Mutations in a minibinder against an Alphaproteobacteria toxin

The target was a toxin from Alphaproteobacteria, or possibly one domain of it.

Target sequence: MPDLQITLLARSDLMDIGRYTQETWGVAQRNSYLGALAHLFEQIASGEVAGRARSEIREGLFSTRCNRHIVFYRTGANAQIEVLRVLHERMDFARHF

Starting binder sequence: NKKALKVLDILLNLTSKLAKKKISVKFFIKVLKKLLKSKDKTIRKIAKKYYKVAQNFIKNKQSLKDFVKDLFKLFFIQKFDVQEEIEKNQ

Co-folded model of the target and the binder:
Amino acid sequence: MPDLQITLLARSDLMDIGRYTQETWGVAQRNSYLGALAHLFEQIASGEVAGRARSEIREGLFSTRCNRHIVFYRTGANAQIEVLRVLHERMDFARHF
Amino acid sequence: NKKALKVLDILLNLTSKLAKKKISVKFFIKVLKKLLKSKDKTIRKIAKKYYKVAQNFIKNKQSLKDFVKDLFKLFFIQKFDVQEEIEKNQ
Repeated sequence: MPDLQITLLARSDLMDIGRYTQETWGVAQRNSYLGALAHLFEQIASGEVAGRARSEIREGLFSTRCNRHIVFYRTGANAQIEVLRVLHERMDFARHF
Repeated sequence: NKKALKVLDILLNLTSKLAKKKISVKFFIKVLKKLLKSKDKTIRKIAKKYYKVAQNFIKNKQSLKDFVKDLFKLFFIQKFDVQEEIEKNQ
């Protein structure tokens, strides 16, 4: 597995998503949604997914979509992928950076 | 349960080593069998779920890549459950 770092803020985002999906649709849907995010993180780290450059928000920032959420990340030292935030598509992204 | 979080971190590290073929599936399963005997109920539950994924890998003759993918997904799901439990107890 490629080196992958998930910031404290991104981990908090994942907890919020997990709580919302569980409360709204139950544990099975929560697990499916978290699994989809984990799969996307793996695809980003392996290079299978090319993200969208988000230099309008921050230099070196990239994004890619998972359902209704956008995963924001950057490439760190030694090609390590750092997931910075996982934000709902309706959020004001700039306010979170 | 902070011990369970440490066990999950260990399992993620072993998953990474398995993906790089630095450890064998046999060794990974040996670690799981030890965790199944843990005195900690949460650790035993985590080990049970990992062991089931490993058994499905063997039974279905899955590729190593698919096995690692399943282990990585399981890590996120288990970490959510453990972290939620910790936050509810604070």

Every structure here, and every verdict on binding, came from computation rather than experiment.

1. Proline in place of Ile77, in the binder's fourth helix, made predicted affinity fall sharply. Ile77 had rested against the target's Asn31, whereas the mutant could not be placed reliably on the target. Proline lacks the amide hydrogen that a helical hydrogen bond needs, so it probably distorted the helix as well as removing that contact.

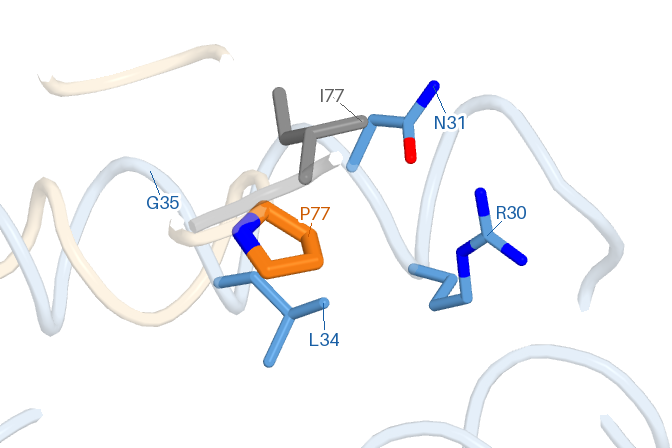
Proline (orange) in place of Ile77 (gray), overlaid on the earlier pose, with target residues Arg30, Asn31, Leu34 and Gly35 in blue. Throughout, dashed lines are the polar contacts of just the one model drawn; some don't hold up in repeat predictions, and the text doesn't count them.

2. Isoleucine in place of Lys20, in the binder's first helix, was predicted to be harmful. The lysine had only grazed the target's Met1 and Asp3, yet without it the binding mode became uncertain. A positive charge near the acidic Asp3 may have been useful even at a distance.

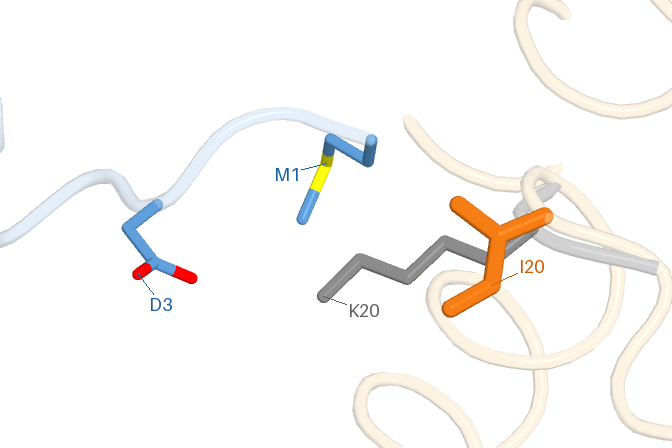
Isoleucine in place of Lys20, overlaid on the earlier pose beside the target's Met1 and Asp3.

3. With asparagine in place of Lys73, in the binder's fourth helix, predicted affinity fell. Lys73 had lain against the target's Gly35 and His39, and the mutant gave no trustworthy complex to compare. Asparagine is both shorter and uncharged, and either difference could have mattered.

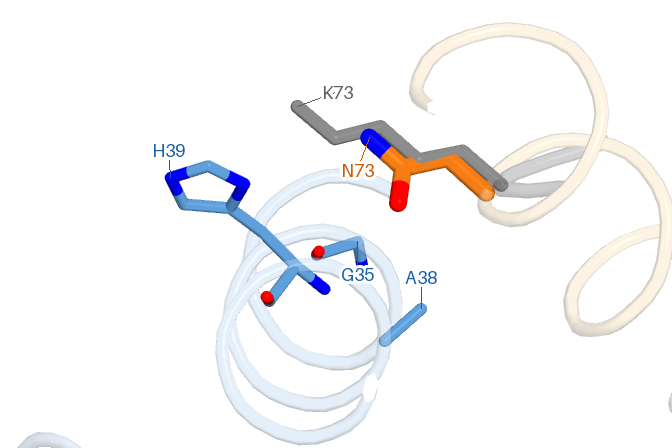
Asparagine in place of Lys73, with the target's Gly35, Ala38 and His39.

4. Methionine in place of the binder's Lys73 also lowered predicted affinity, and its position relative to the target's Gly35 and His39 was unresolved. Methionine keeps most of lysine's length, so the two mutants together pointed to the charged amino group. The lysine had shown no salt bridge, however, so the contacts could not confirm this.

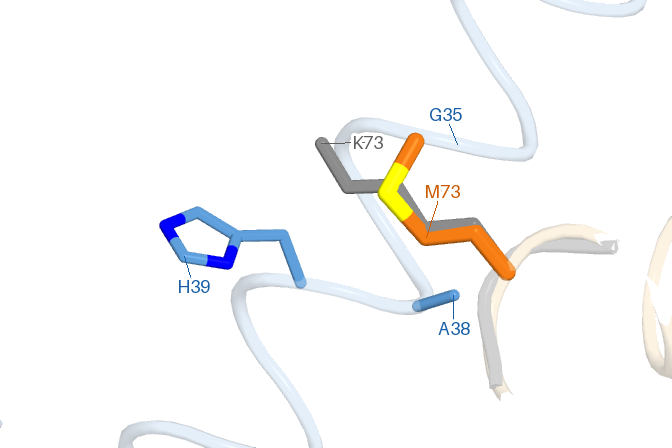
Methionine in place of Lys73, with the target's Gly35, Ala38 and His39.

5. Tryptophan in place of Phe76, in the binder's fourth helix, was predicted to be harmful. The phenylalanine had sat on a hydrophobic patch formed by the target's Ile6, Ala38 and Phe41. No dependable arrangement emerged for the mutant, possibly because the larger indole ring did not fit. The starting design was still the current lead.

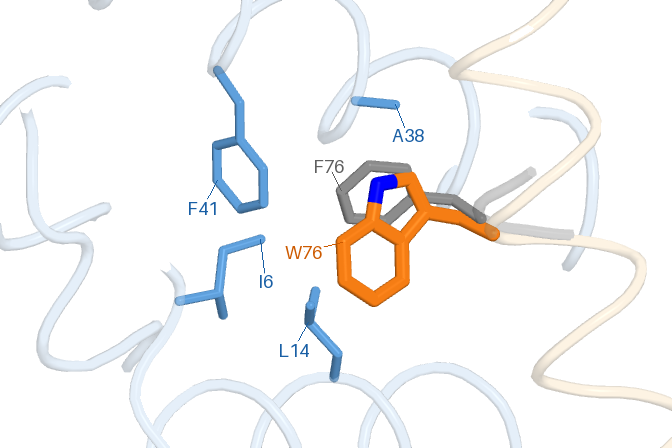
Tryptophan in place of Phe76, among the target's Ile6, Leu14, Ala38 and Phe41.

6. Isoleucine in place of Ser16, in the binder's first helix, raised predicted affinity greatly, and this mutant became the current lead. Serine had just brushed the target's Met1, while isoleucine made similarly light contact from Met1 through Leu4. Elsewhere, the binder's Asp9 and Lys20 gained salt bridges to the target's Arg11 and Asp3, respectively. Binder Phe76 exchanged target Ile6 for Leu37, and binder Lys73 left target His39. Since the isoleucine's own contacts were faint, the benefit may have come from a resettling of the first helix against the target.

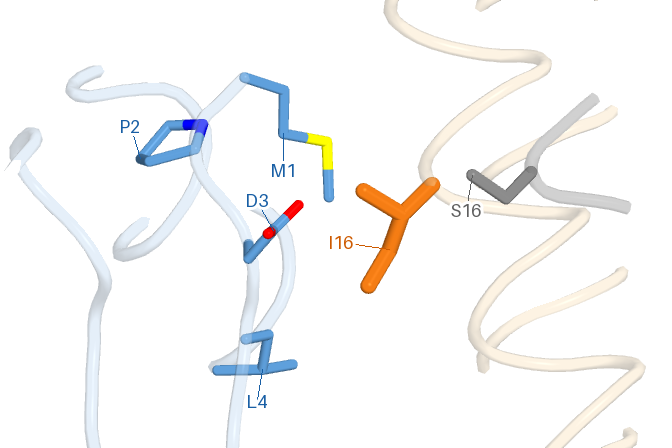
Isoleucine in place of Ser16, beside the target's Met1, Pro2, Asp3 and Leu4.

7. Serine in place of Phe72, in the binder's fourth helix, brought a large rise in predicted affinity and joined Ile16 in the current lead. The ring had touched the target's Met1, Leu4 and Glu42, of which serine kept only Glu42. In return, the binder's Leu12 reached target Leu4, and the binder's Asn13 formed hydrogen bonds to the target backbone at Asp3 and Leu4. Binder Glu84 lost its close packing against target Arg19 but kept the salt bridge. The bulky ring had plausibly kept the target's N-terminal segment from settling against the first helix.

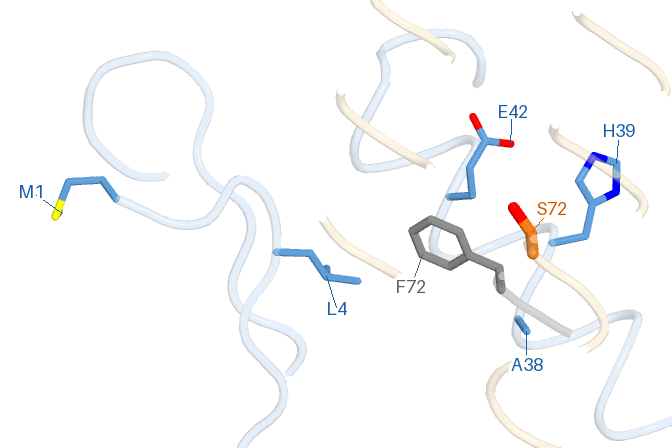
Serine in place of Phe72, with the target's Met1, Leu4, Ala38, His39 and Glu42.

8. Valine in place of Ala19, in the binder's first helix, was predicted to be very harmful. Alanine had skimmed the target's Glu42 and Ser46. Valine pressed on Glu42, which lost its contact with the binder's Ser72, although binder Lys20 gained a hydrogen bond to the backbone of target Ala45. The branched side chain may have crowded this spot, and valine also suits a helix less well than alanine.

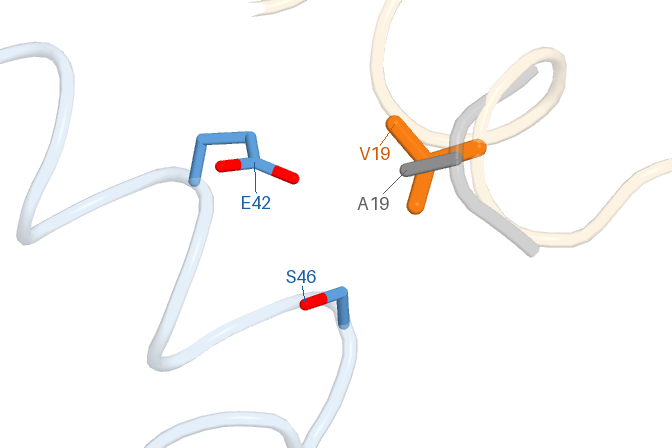
Valine in place of Ala19, near the target's Glu42 and Ser46.

9. With aspartate in place of Phe80, in the binder's fourth helix, predicted affinity dropped steeply. The ring had nestled among the target's Met15, Gly18, Arg19, Arg30 and Leu34, and the mutant had no convincing placement. A glycine in a helix leaves a hollow that a large side chain can cover, and a short, charged aspartate was probably a poor filler for it, despite the neighboring arginines.

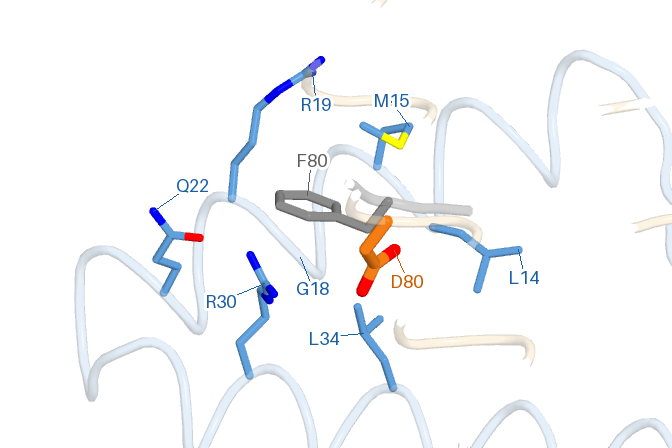
Aspartate in place of Phe80, overlaid on the earlier pose with target residues including Met15, Gly18, Arg19, Arg30 and Leu34.

10. Leucine in place of Asn13, in the binder's first helix, caused a large fall in predicted affinity. Leucine kept the contact with the target's Pro2, but its hydrocarbon side chain could not hydrogen-bond to the backbone of Asp3 and Leu4. The binder's Ser72 and Lys79 also came away from the target's Glu42 and Arg11, respectively. As the two side chains are similar in size, the missing hydrogen bonds were the likeliest cause.

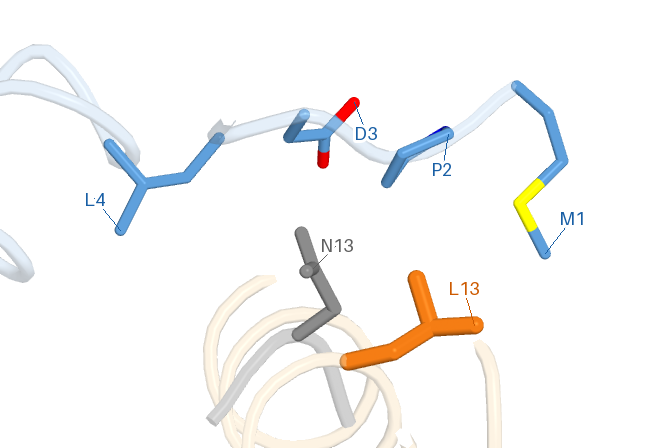
Leucine in place of Asn13, alongside the target's Met1, Pro2, Asp3 and Leu4.

11. Leucine in place of the binder's Ile16 was predicted to be strongly harmful. In the current lead, isoleucine lay against the target's Asp3, Leu4, Glu42 and Ala45, and leucine retained all but Asp3. However, binder Asn13 lost its hydrogen bonds to the target backbone, and binder Leu12 parted from target Leu4. These isomers differ only in branching, which suggested that isoleucine's shape helped hold the target's N-terminal segment within reach of Asn13.

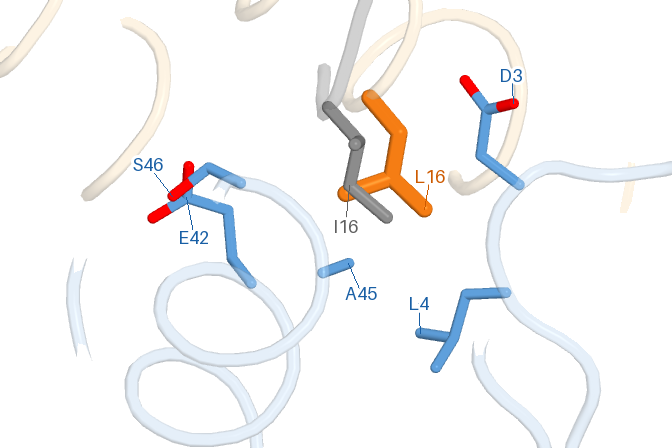
Leucine in place of Ile16, with the target's Asp3, Leu4, Glu42, Ala45 and Ser46.

12. Serine in place of the binder's Phe80 sent predicted affinity far down. With the ring gone from between the target's Met15, Gly18, Arg19, Arg30 and Leu34, the complex again could not be modelled with any certainty. Serine is neutral, so the common problem with aspartate appeared to be the loss of a large hydrophobic surface.

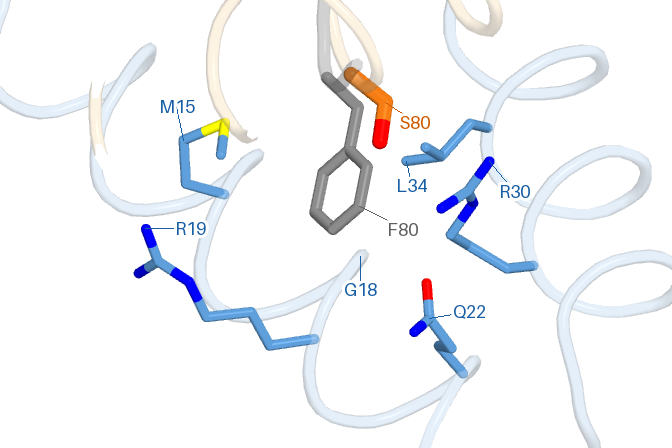
Serine in place of Phe80, overlaid on the earlier pose with the target's Met15, Gly18, Arg19, Gln22, Arg30 and Leu34.

13. Leucine in place of the binder's Phe76 was predicted to be helpful, and it was carried forward with Ile16 and Ser72. Leucine gave up the target's Ile6 but kept Leu14, Leu34, Leu37, Ala38 and Phe41, and the binder's Phe75 now met Ala38 too. Binder Leu12 and Ile16 drew back from target Leu4, as did binder Lys79 from target Arg11. The contacts alone did not explain the gain, though the earlier tryptophan result fitted a patch that preferred a less bulky hydrophobic residue.

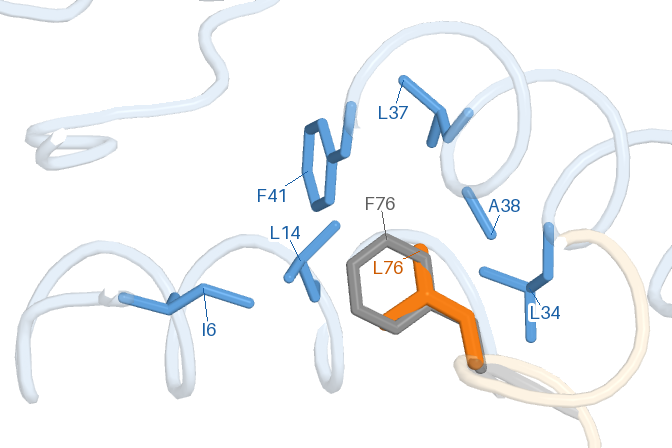
Leucine in place of Phe76, among the target's Ile6, Leu14, Leu34, Leu37, Ala38 and Phe41.

14. Lysine in place of Glu84, in the binder's fourth helix, left predicted affinity about the same and was not kept. Contact with the target's Met15 survived, while the salt bridge to its Arg19 disappeared. That bridge seemed to contribute little, perhaps because ion pairs near solvent gain little over being hydrated, or because the binder's Glu87 also paired with Arg19.

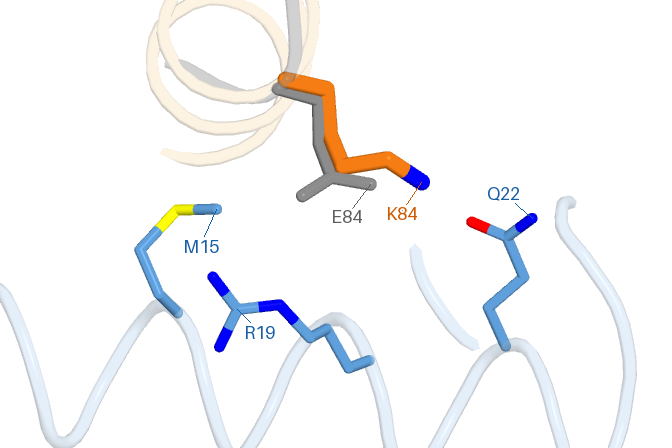
Lysine in place of Glu84, near the target's Met15, Arg19 and Gln22.

15. Asparagine in place of the binder's Glu84 was predicted to be harmless but no better, so the current lead stood. The shorter side chain made no salt bridge to the target's Arg19 and scarcely reached Met15. Close contact with Met15 from this position therefore looked dispensable as well.

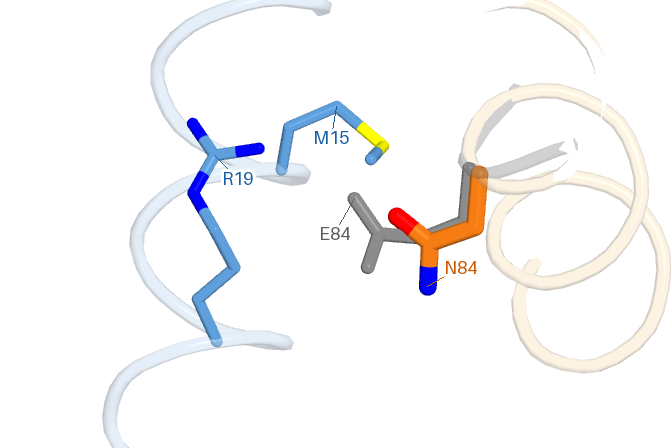
Asparagine in place of Glu84, near the target's Met15 and Arg19.

16. With glutamine in place of the binder's Asn13, predicted affinity held roughly steady, and the current lead kept its asparagine. Glutamine preserved both the contact with the target's Pro2 and the hydrogen bonds to the backbone of Asp3 and Leu4. Binder Leu12 regained target Leu4, while binder Phe75 lost target Ala38. Set beside the leucine mutant, this suggested that the amide group mattered more than the exact length of the side chain.

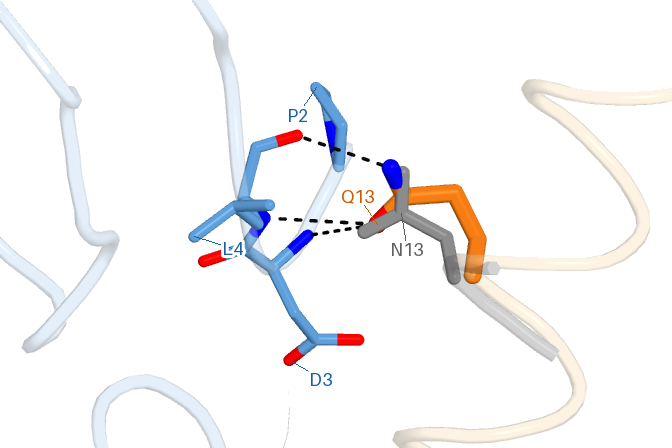
Glutamine in place of Asn13, alongside the target's Pro2, Asp3 and Leu4.

17. Glutamine in place of the binder's Glu84 made no appreciable difference to predicted affinity and was not adopted. It lost the salt bridge to the target's Arg19 and made only glancing contact with Met15, Gln22 and Arg30. As with lysine and asparagine, the result implied a tolerant position.

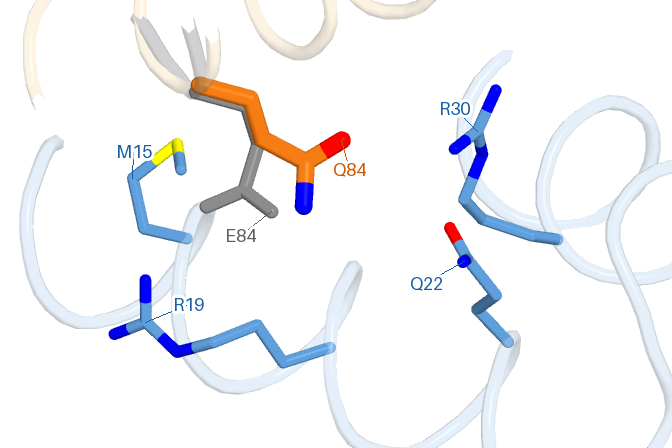
Glutamine in place of Glu84, with the target's Met15, Arg19, Gln22 and Arg30.

The best design overall was mutant 13, which carried isoleucine in place of Ser16, serine in place of Phe72 and leucine in place of Phe76. Its predicted affinity was far above that of the starting binder, and its interface was modelled with confidence.

Final binder sequence: NKKALKVLDILLNLTIKLAKKKISVKFFIKVLKKLLKSKDKTIRKIAKKYYKVAQNFIKNKQSLKDFVKDLSKLFLIQKFDVQEEIEKNQ

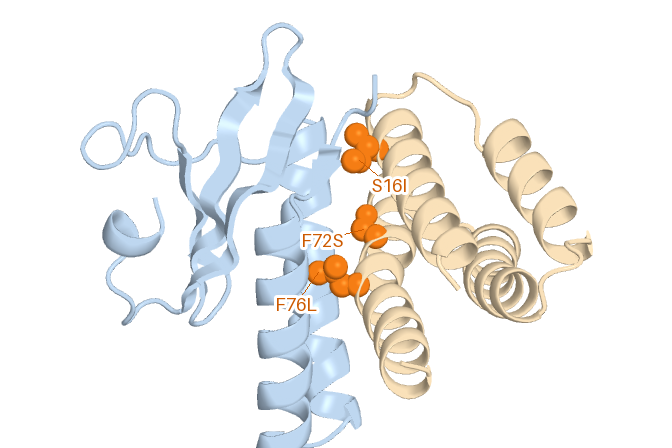
The whole final complex, with the target in pale blue, the binder in pale orange and the mutated side chains Ile16, Ser72 and Leu76 as orange spheres.

For this target, the predictions favored a hydrophobic center on the binder's fourth helix. Position 80 needed a large nonpolar side chain such as phenylalanine over the target's Met15, Gly18 and Leu34, and position 76 did best with a medium-sized leucine against the target's Leu14, Leu37, Ala38 and Phe41. Along the same helix, a small serine was preferred at 72 and lysine at 73.

On the binder's first helix, they favored an amide at 13 to hydrogen-bond with the target backbone at Asp3 and Leu4, isoleucine at 16, a small alanine at 19 and lysine at 20 near target Asp3. Modelled salt bridges surrounded these contacts, including binder Asp9, Lys65 and Asp81 with target Arg11, Glu48 and Arg30, respectively, but most went untested, and the one from binder Glu84 was expendable.

The predictions argued against proline at binder position 77, small polar residues at 80, tryptophan at 76, a bulky ring at 72, valine at 19, leucine at 13 or 16, and the uncharged replacements tried at 20 and 73.